Substitutions in a minibinder against a DUF1364 domain-containing protein from Acinetobacter

Target: MSKAERISEHLRQFAKHQPCTLRLPGVCSDDAQHETTVMCHLSIGMRGVGMKVNDLFSIHACHTCHDALDRRRGDIEIDEGDVLKALCRTLELRMRAGLIQVKGMPQ

Starting binder: SLARTYREIASRRSPPAVNLLIILMGAPAAESKDNRKARRLAERFLELVREVDPARAARIERFVRESRERGGIPVEPAGSSQ

In silico complex, binder last:
């Protein structure tokens, strides 16, 4: 398994039972046990730059928020502010859990 | 508005997470519509940081520039590469 694949697997496993960070109004179904939370990749981010950072462009989403992003259940308008908040919350969770570090990160 | 969104993020999240958010949006160098939009958002967030903490904004800008030139952000999983 490559380094990038190991990073991906660790992040996917971490998402289990973590809070939904997207929390779309009127859509979110997250509960106290966070039973359905999964890692969900965003469409914004790096293209053509290796796979190292693609997993950083992802959030934690409960199943209804995930379906809304995936659009397989319908066409729901997603507020960009909610996505930005979700991305920041998810990055913070991962950093606090010690799952990722970025060499030379400014403070 | 973008300023309101930034202020909400910055007041509720740790500075390293906010810094990483800006870097992730600003570092992609590959040409795409989504990457150009993300870079514009990063520039707007940096303006807001500069108003309150110009030294931190300068450090973030340097890291974004260096990451763009490198073609990536150096990410490590904790302990899995040991």
């Amino acid at each position: 398994m490559s380094k990038a694949e190991r990073i991906s697997e660790h992040l996917r496993q971490f998402a289990k039972h973590q809070p939904c960070t997207l929390r779309l109004p009127g859509v979110c179904s997250d509960d106290a046990q966070h039973e359905t939370t999964v890692m969900c990749h965003l469409s914004i981010g790096m293209r053509g730059v290796g796979m190292k950072v693609n997993d950083l462009f992802s959030i934690h989403a409960c199943h209804t928020c995930h379906d809304a992003l995936d659009r397989r259940r319908g066409d729901i308008e997603i507020d960009e502010g909610d996505v930005l908040k979700a991305l920041c919350r998810t990055l913070e969770l991962r950093m606090r859990a010690g799952l990722i570090q970025v060499k030379g990160m400014p403070q | 508005s973008l300023a309101r969104t930034y202020r909400e993020i910055a007041s509720r999240r740790s500075p390293p997470a906010v810094n990483l958010l800006i870097i992730l949006m600003g570092a992609p160098a590959a040409e795409s519509k989504d990457n150009r939009k993300a870079r514009r958002l990063a520039e707007r967030f940096l303006e807001l940081v500069r108003e309150v903490d110009p030294a931190r904004a300068a450090r973030i800008e340097r890291f974004v520039r260096e990451s763009r030139e490198r073609g990536g952000i150096p990410v490590e999983p904790a302990g899995s590469s040991q």

All structures and outcomes here were computed, not measured by experiment.

Mutant 1. Against the template, our best design so far and initially the starting binder, I9→D with V75→M was predicted to make a much poorer binder. In helix 1, I9 had rested on target L84, K85 and C88; in helix 5, V75 had met target L56. No reliable complex emerged. Burying aspartate's charge was a plausible cost.

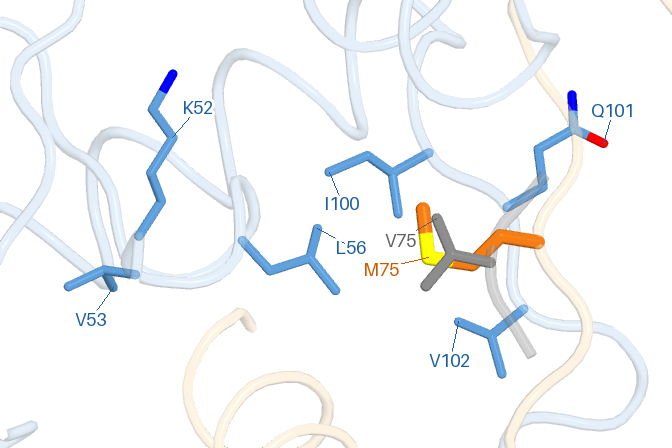
V75→M near target V53, L56 and V102, with the old side chain gray, the new one orange and target residues blue. In every panel, a dashed line is a polar contact in that particular model; the text goes by what most predictions agree on, which may be fewer bonds.

Mutant 2. N19→L, F63→Y and I73→T likely lost heavily on binding. N19, in helix 2, had hydrogen-bonded to the backbone of target P106. F63, in helix 4, had covered target V102 and G104 to P106, and loop residue I73 also touched V102. The mutant found no dependable placement, perhaps because hydroxyls suited that largely nonpolar patch poorly.

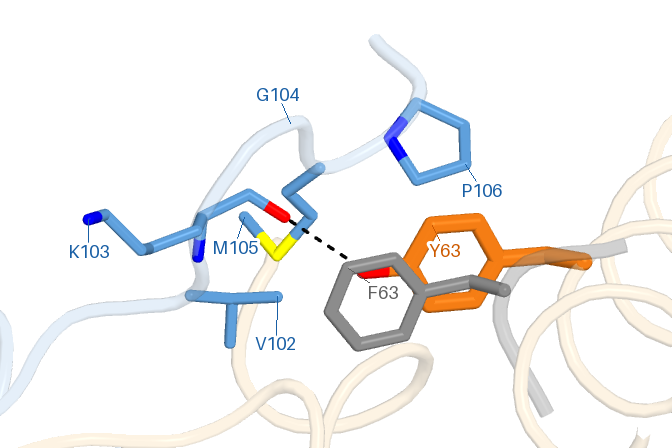
F63→Y beside target V102 to P106.

Mutant 3. With S32→A, F63→R and E76→R, the interface was likely far worse than the template's. Loop residue S32 had no lasting contact, while E76, in helix 5, had hydrogen-bonded to target Q101. Docking became uncertain, possibly because a charge had replaced the F63 ring.

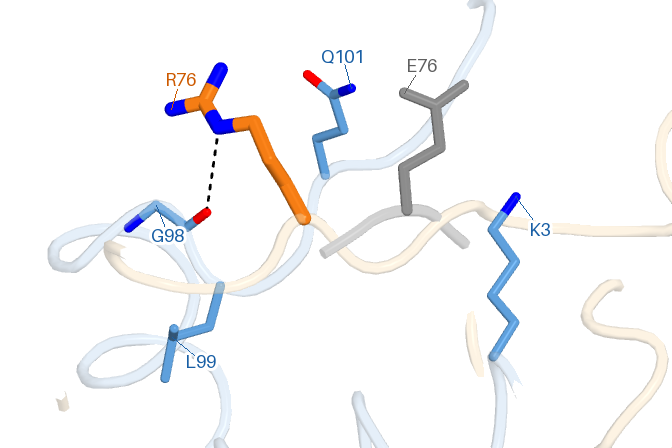
E76→R near target L99 and Q101.

Mutant 4. R13→I, L20→Q and F63→V were predicted to weaken binding greatly. Loop residue R13 had formed a salt bridge with target E92, and L20, in helix 2, had nestled against target L91, V102 and M105. The model could not settle on a complex. Polar glutamine and small valine may both have given up hydrophobic packing.

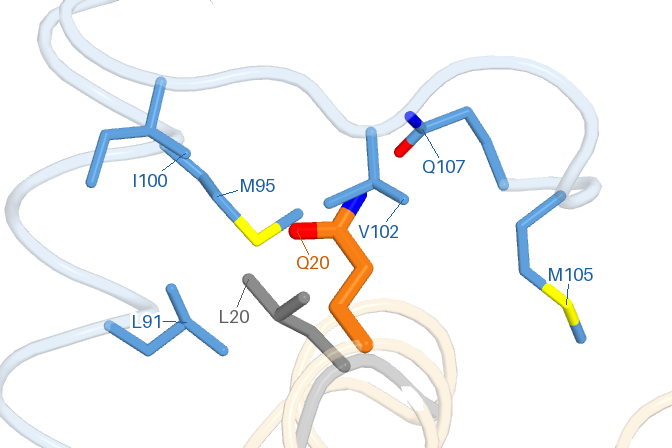
L20→Q among target L91, M95, V102 and M105.

Mutant 5. N19→L, with D34→E and K37→F in helix 3, likely lost by a wide margin. The binder shifted, and L19 traded its hydrogen bond for packing on target L91, M95 and V102. E34 met target S43, while F37 lay against target E80 without lysine's salt bridge. Binder E8 also lost its salt bridge to target K85. The new packing apparently did not cover these losses.

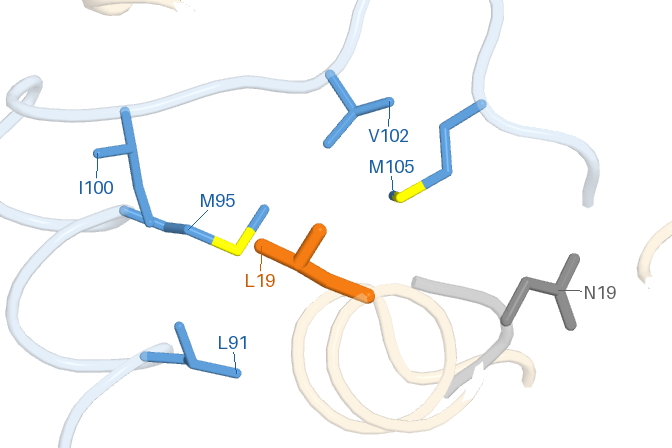
N19→L near target L91, M95 and V102, with the old binder laid onto the new pose.

Mutant 6. For R12→Y and R59→I, the predicted interface was much worse. R12, in helix 1, had only grazed target E92; R59, in helix 4, had hydrogen-bonded to the backbone of target Q107, which isoleucine's side chain cannot do. No trustworthy arrangement appeared, a result such modest contacts hardly explained.

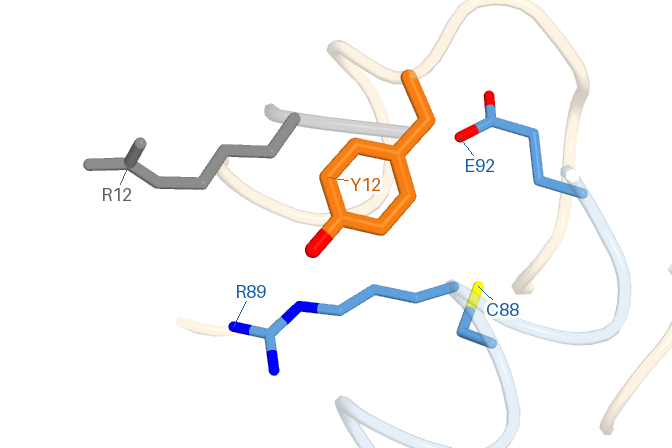
R12→Y near target C88, R89 and E92, with the mutant laid onto the earlier design's pose.

Mutant 7. L24→E and R56→L were predicted to leave a far poorer binder. L24, in helix 2, had sat against target L56, F57 and L91, and R56, in helix 4, against target Q107. The complex was unresolved. Glutamate among three hydrophobic side chains was the natural suspect.

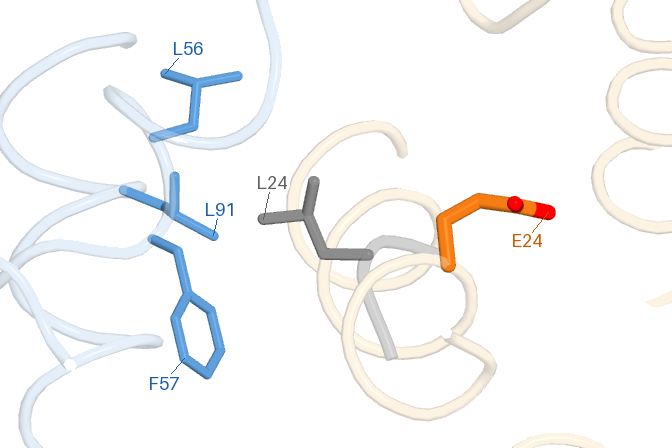
L24→E facing target L56, F57 and L91.

Mutant 8. L21→I in helix 2 and S81→A in helix 5 likely lost badly on binding. I21 kept leucine's contacts with target L87 and C88 and added L91, while A81 merely brushed the target. However, binder R13 lost packing on target C88 and E92. Isoleucine's branching may have disturbed the fit, though the size of the loss remained unexplained.

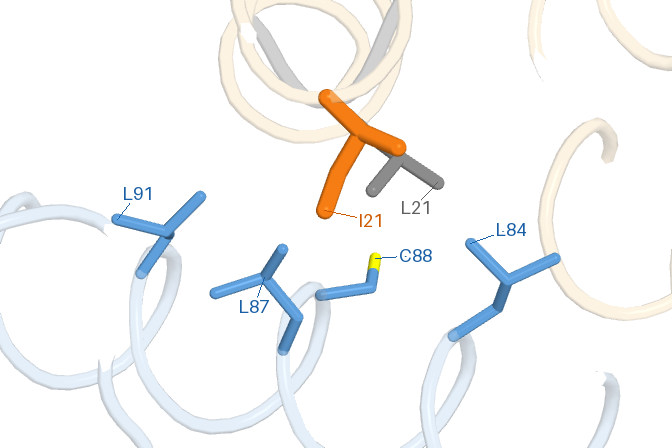
L21→I against target L87, C88 and L91.

Mutant 9. With R13→Y, L24→K and K37→M, the interface was likely far inferior to the template's, and no convincing complex formed. The substitutions removed the side chains that paired with target E92 and E80, and again put a charge where L24 had met the target's hydrophobic patch. Their effects could not be separated.

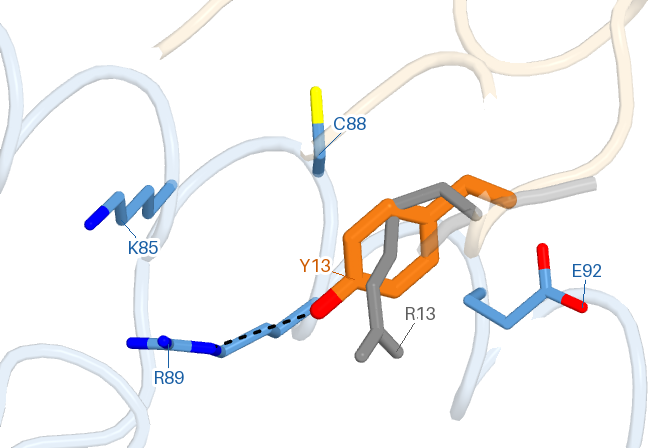
R13→Y beside target C88, R89 and E92.

Mutant 10. L20→F, with P74→A in helix 5, was predicted to make a poorer binder. The larger ring reached target L56, M95, I100 and Q101 but left L91. A74 kept the backbone hydrogen bond to target K103 while losing proline's packing there. Notice that touching more residues did not ensure a better predicted fit.

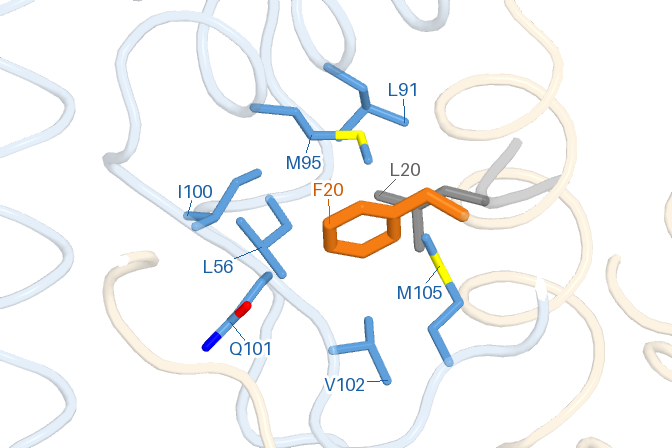
L20→F among target L56, L91, M95, I100 and V102.

Mutant 11. F45→N in helix 3, with I73→T, likely lost heavily, and the binder's position became uncertain. F45 had only skimmed target L84, and I73 had leaned on target V102. Both substitutions added polarity, which might have unsettled the binder's own core as well as the interface.

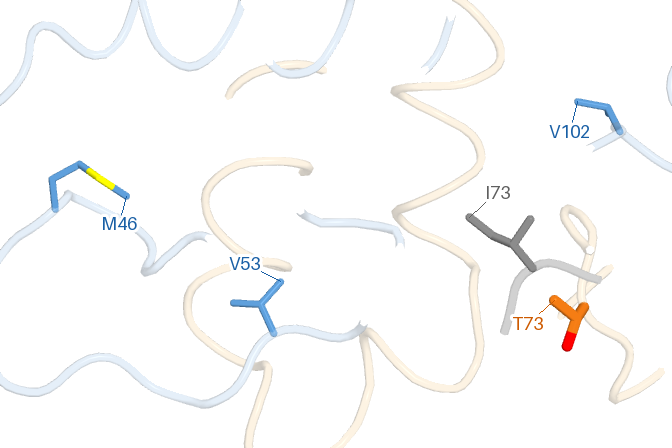
I73→T near target M46, V53 and V102.

Mutant 12. For L20→V, E76→N and S81→D, the computed interface was far worse, with no credible docking. S81 had lacked a stable contact. The shorter valine may have fallen short of target L91, V102 and M105, and asparagine short of target Q101.

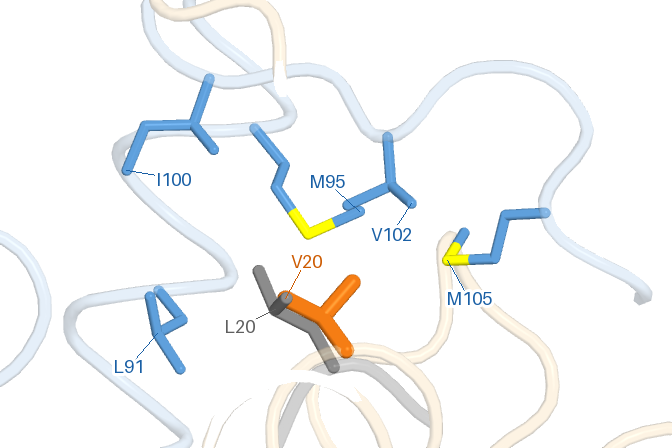
L20→V facing target L91, V102 and M105.

Mutant 13. R13→Y, with P77→N and G79→L in helix 5, was predicted to make a better binder and became the template. Y13 still lay on target C88, R89 and E92, giving up the salt bridge but removing a like charge beside R89. N77 kept proline's contact with target I7 and added hydrogen bonds to target H10 and the L99 backbone. L79 just reached H10, where glycine had made no steady contact. The credit was shared, but tyrosine alone was evidently not enough to explain mutant 9.

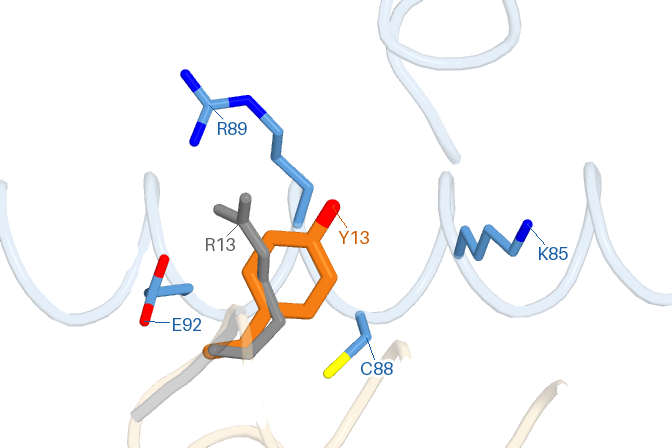
R13→Y alongside target K85, C88, R89 and E92.

Mutant 14. Against this new template, L20→M, K37→N and R70→A likely lost by a wide margin. M20 touched the same target residues as leucine, and position 70, in helix 4, stayed clear. N37 lost the salt bridge to target E80. That loss or methionine's flexibility might have contributed, but the contacts explained little.

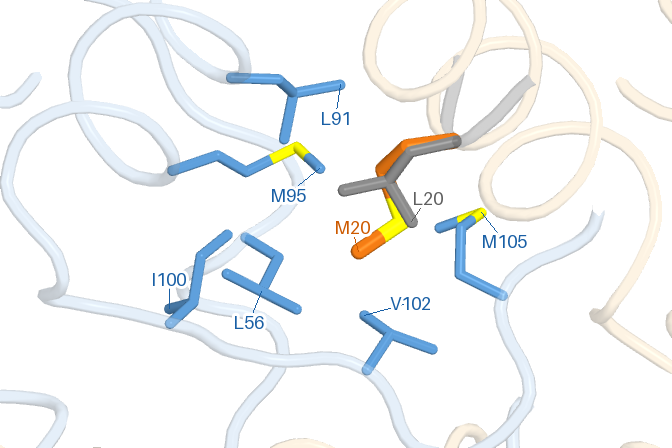
L20→M among target L91, M95, V102 and M105.

Mutant 15. With S14→N and N35→Y, the interface was likely much worse than the template's. In helix 3, Y35 turned a glancing contact into packing on target G45 and M46, with a hydrogen bond to the M46 backbone. Loop residue N14 kept its backbone hydrogen bond to target E92 but lost the one from serine's side chain, which may have mattered more.

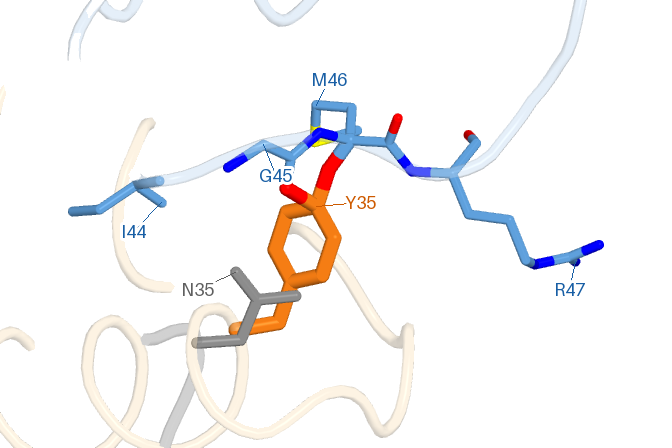
N35→Y beside target I44, G45 and M46.

Mutant 16. S32→A and I73→L were predicted to improve binding, and both joined the template. Neither new side chain held a steady target contact; position 73 actually left target V102. The binder shifted, bringing its T5 onto target K85, P16 onto M95 and L20 onto I100, while its K37 lost the bridge to E80. The benefit was presumably indirect, through how the binder sat.

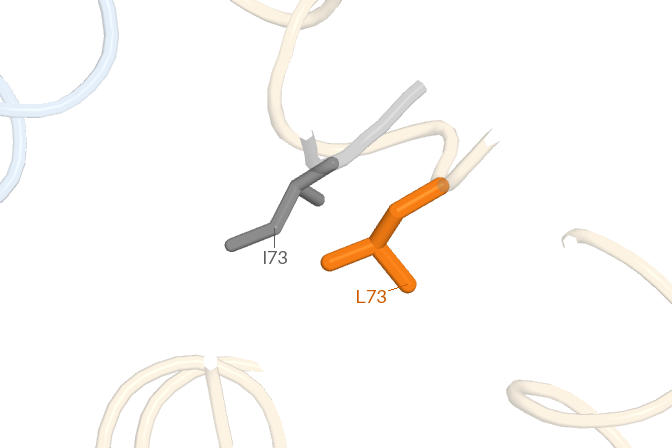
I73→L, with the old binder laid onto the new pose and no target residue close enough to draw.

Mutant 17. P15→Q and P16→L in helix 2, with F63→I, likely lost heavily to the updated template. The binder moved, Q15 lost a faint contact with target Q107, and L16 added target M105 to M95. I63 retained only M105 of the ring's broad footprint, suggesting that hydrophobicity alone was insufficient there.

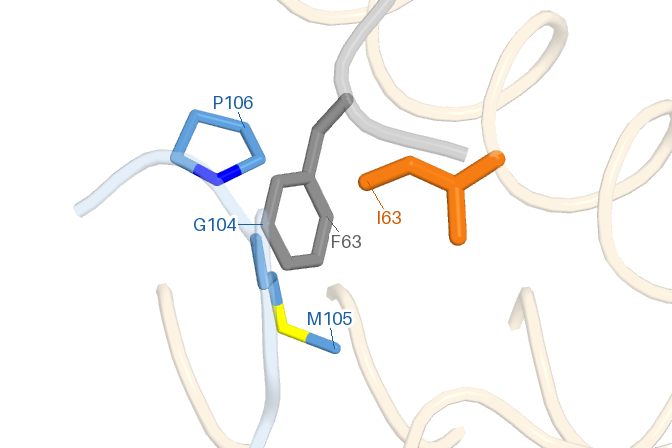
F63→I near target G104, M105 and P106, with the old binder laid onto the new pose.

Mutant 18. For I9→E and A38→V, the predicted interface was far worse, and no reliable complex emerged. As in mutant 1, an acid replaced the isoleucine on target L84, K85 and C88, and the nearby lysine apparently offered no rescue. Valine may also have crowded target I44, which A38 had touched from helix 3.

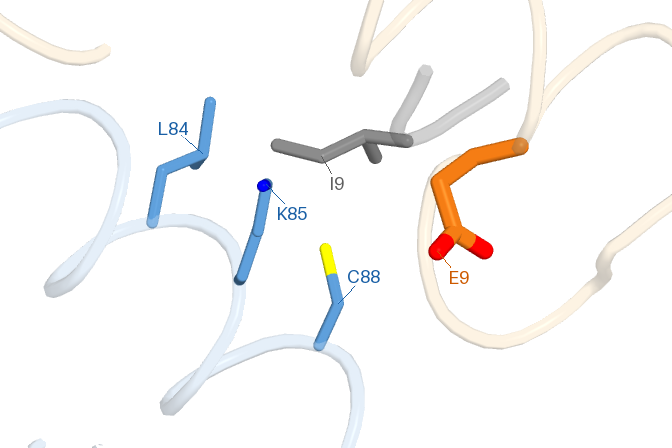
I9→E facing target L84, K85 and C88.

Mutant 19. L24→T and P74→E were predicted to leave a poorer binder. In a shifted complex, E74 gained a salt bridge and backbone hydrogen bond with target K103, where proline had only grazed V102. T24 kept target L56 and F57 but lost L91. The smaller, more polar threonine may have cost more than glutamate gained.

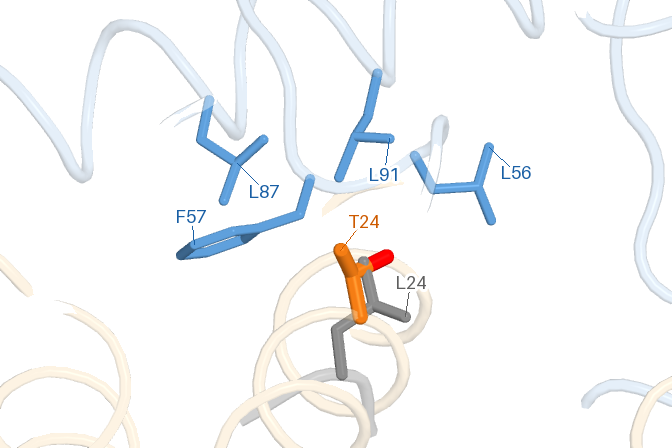
L24→T near target L56, F57 and L91.

The best design was therefore mutant 16, carrying R13→Y, S32→A, I73→L, P77→N and G79→L. It had a confidently modelled interface and was predicted to bind far better than the starting binder.

Final binder: SLARTYREIASRYSPPAVNLLIILMGAPAAEAKDNRKARRLAERFLELVREVDPARAARIERFVRESRERGGLPVENALSSQ

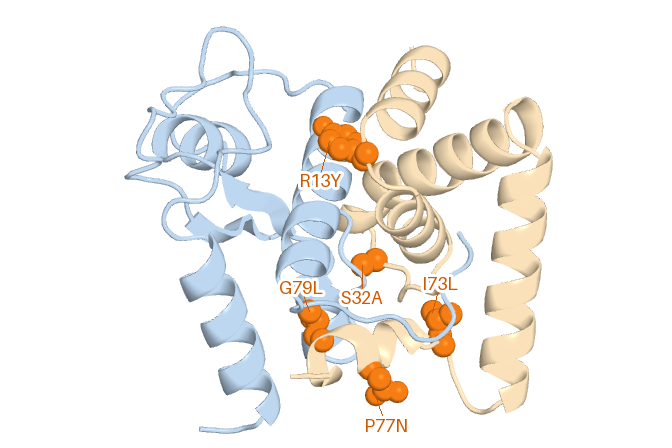
The final complex, with the target pale blue, the binder pale orange and side chains that differ from the start as orange spheres.

So what did this target want? Since substitutions always came in groups, each preference remained an inference. The predictions favored a hydrophobic core of binder residues: I9 on target L84, K85 and C88; L20 on L91, I100 and M105; L21 on L87 and C88; L24 on L56, F57 and L91; and aromatic F63 across V102 and G104 to P106. Around that core, they favored an uncharged ring at binder position 13 beside target R89, serine at 14 bonding to target E92, and asparagine at 19 bonding to the target's P106 backbone. Binder L79 ended up against target I7, L11, K52 and L56.

The predictions argued against charges at binder positions 9, 24 and 63, and against threonine at 73, where leucine was accepted. Even conservative replacements of L20, L21 or F63 appeared only in poorer mutants, so the predictions favored preserving those shapes over adding contacts at the rim.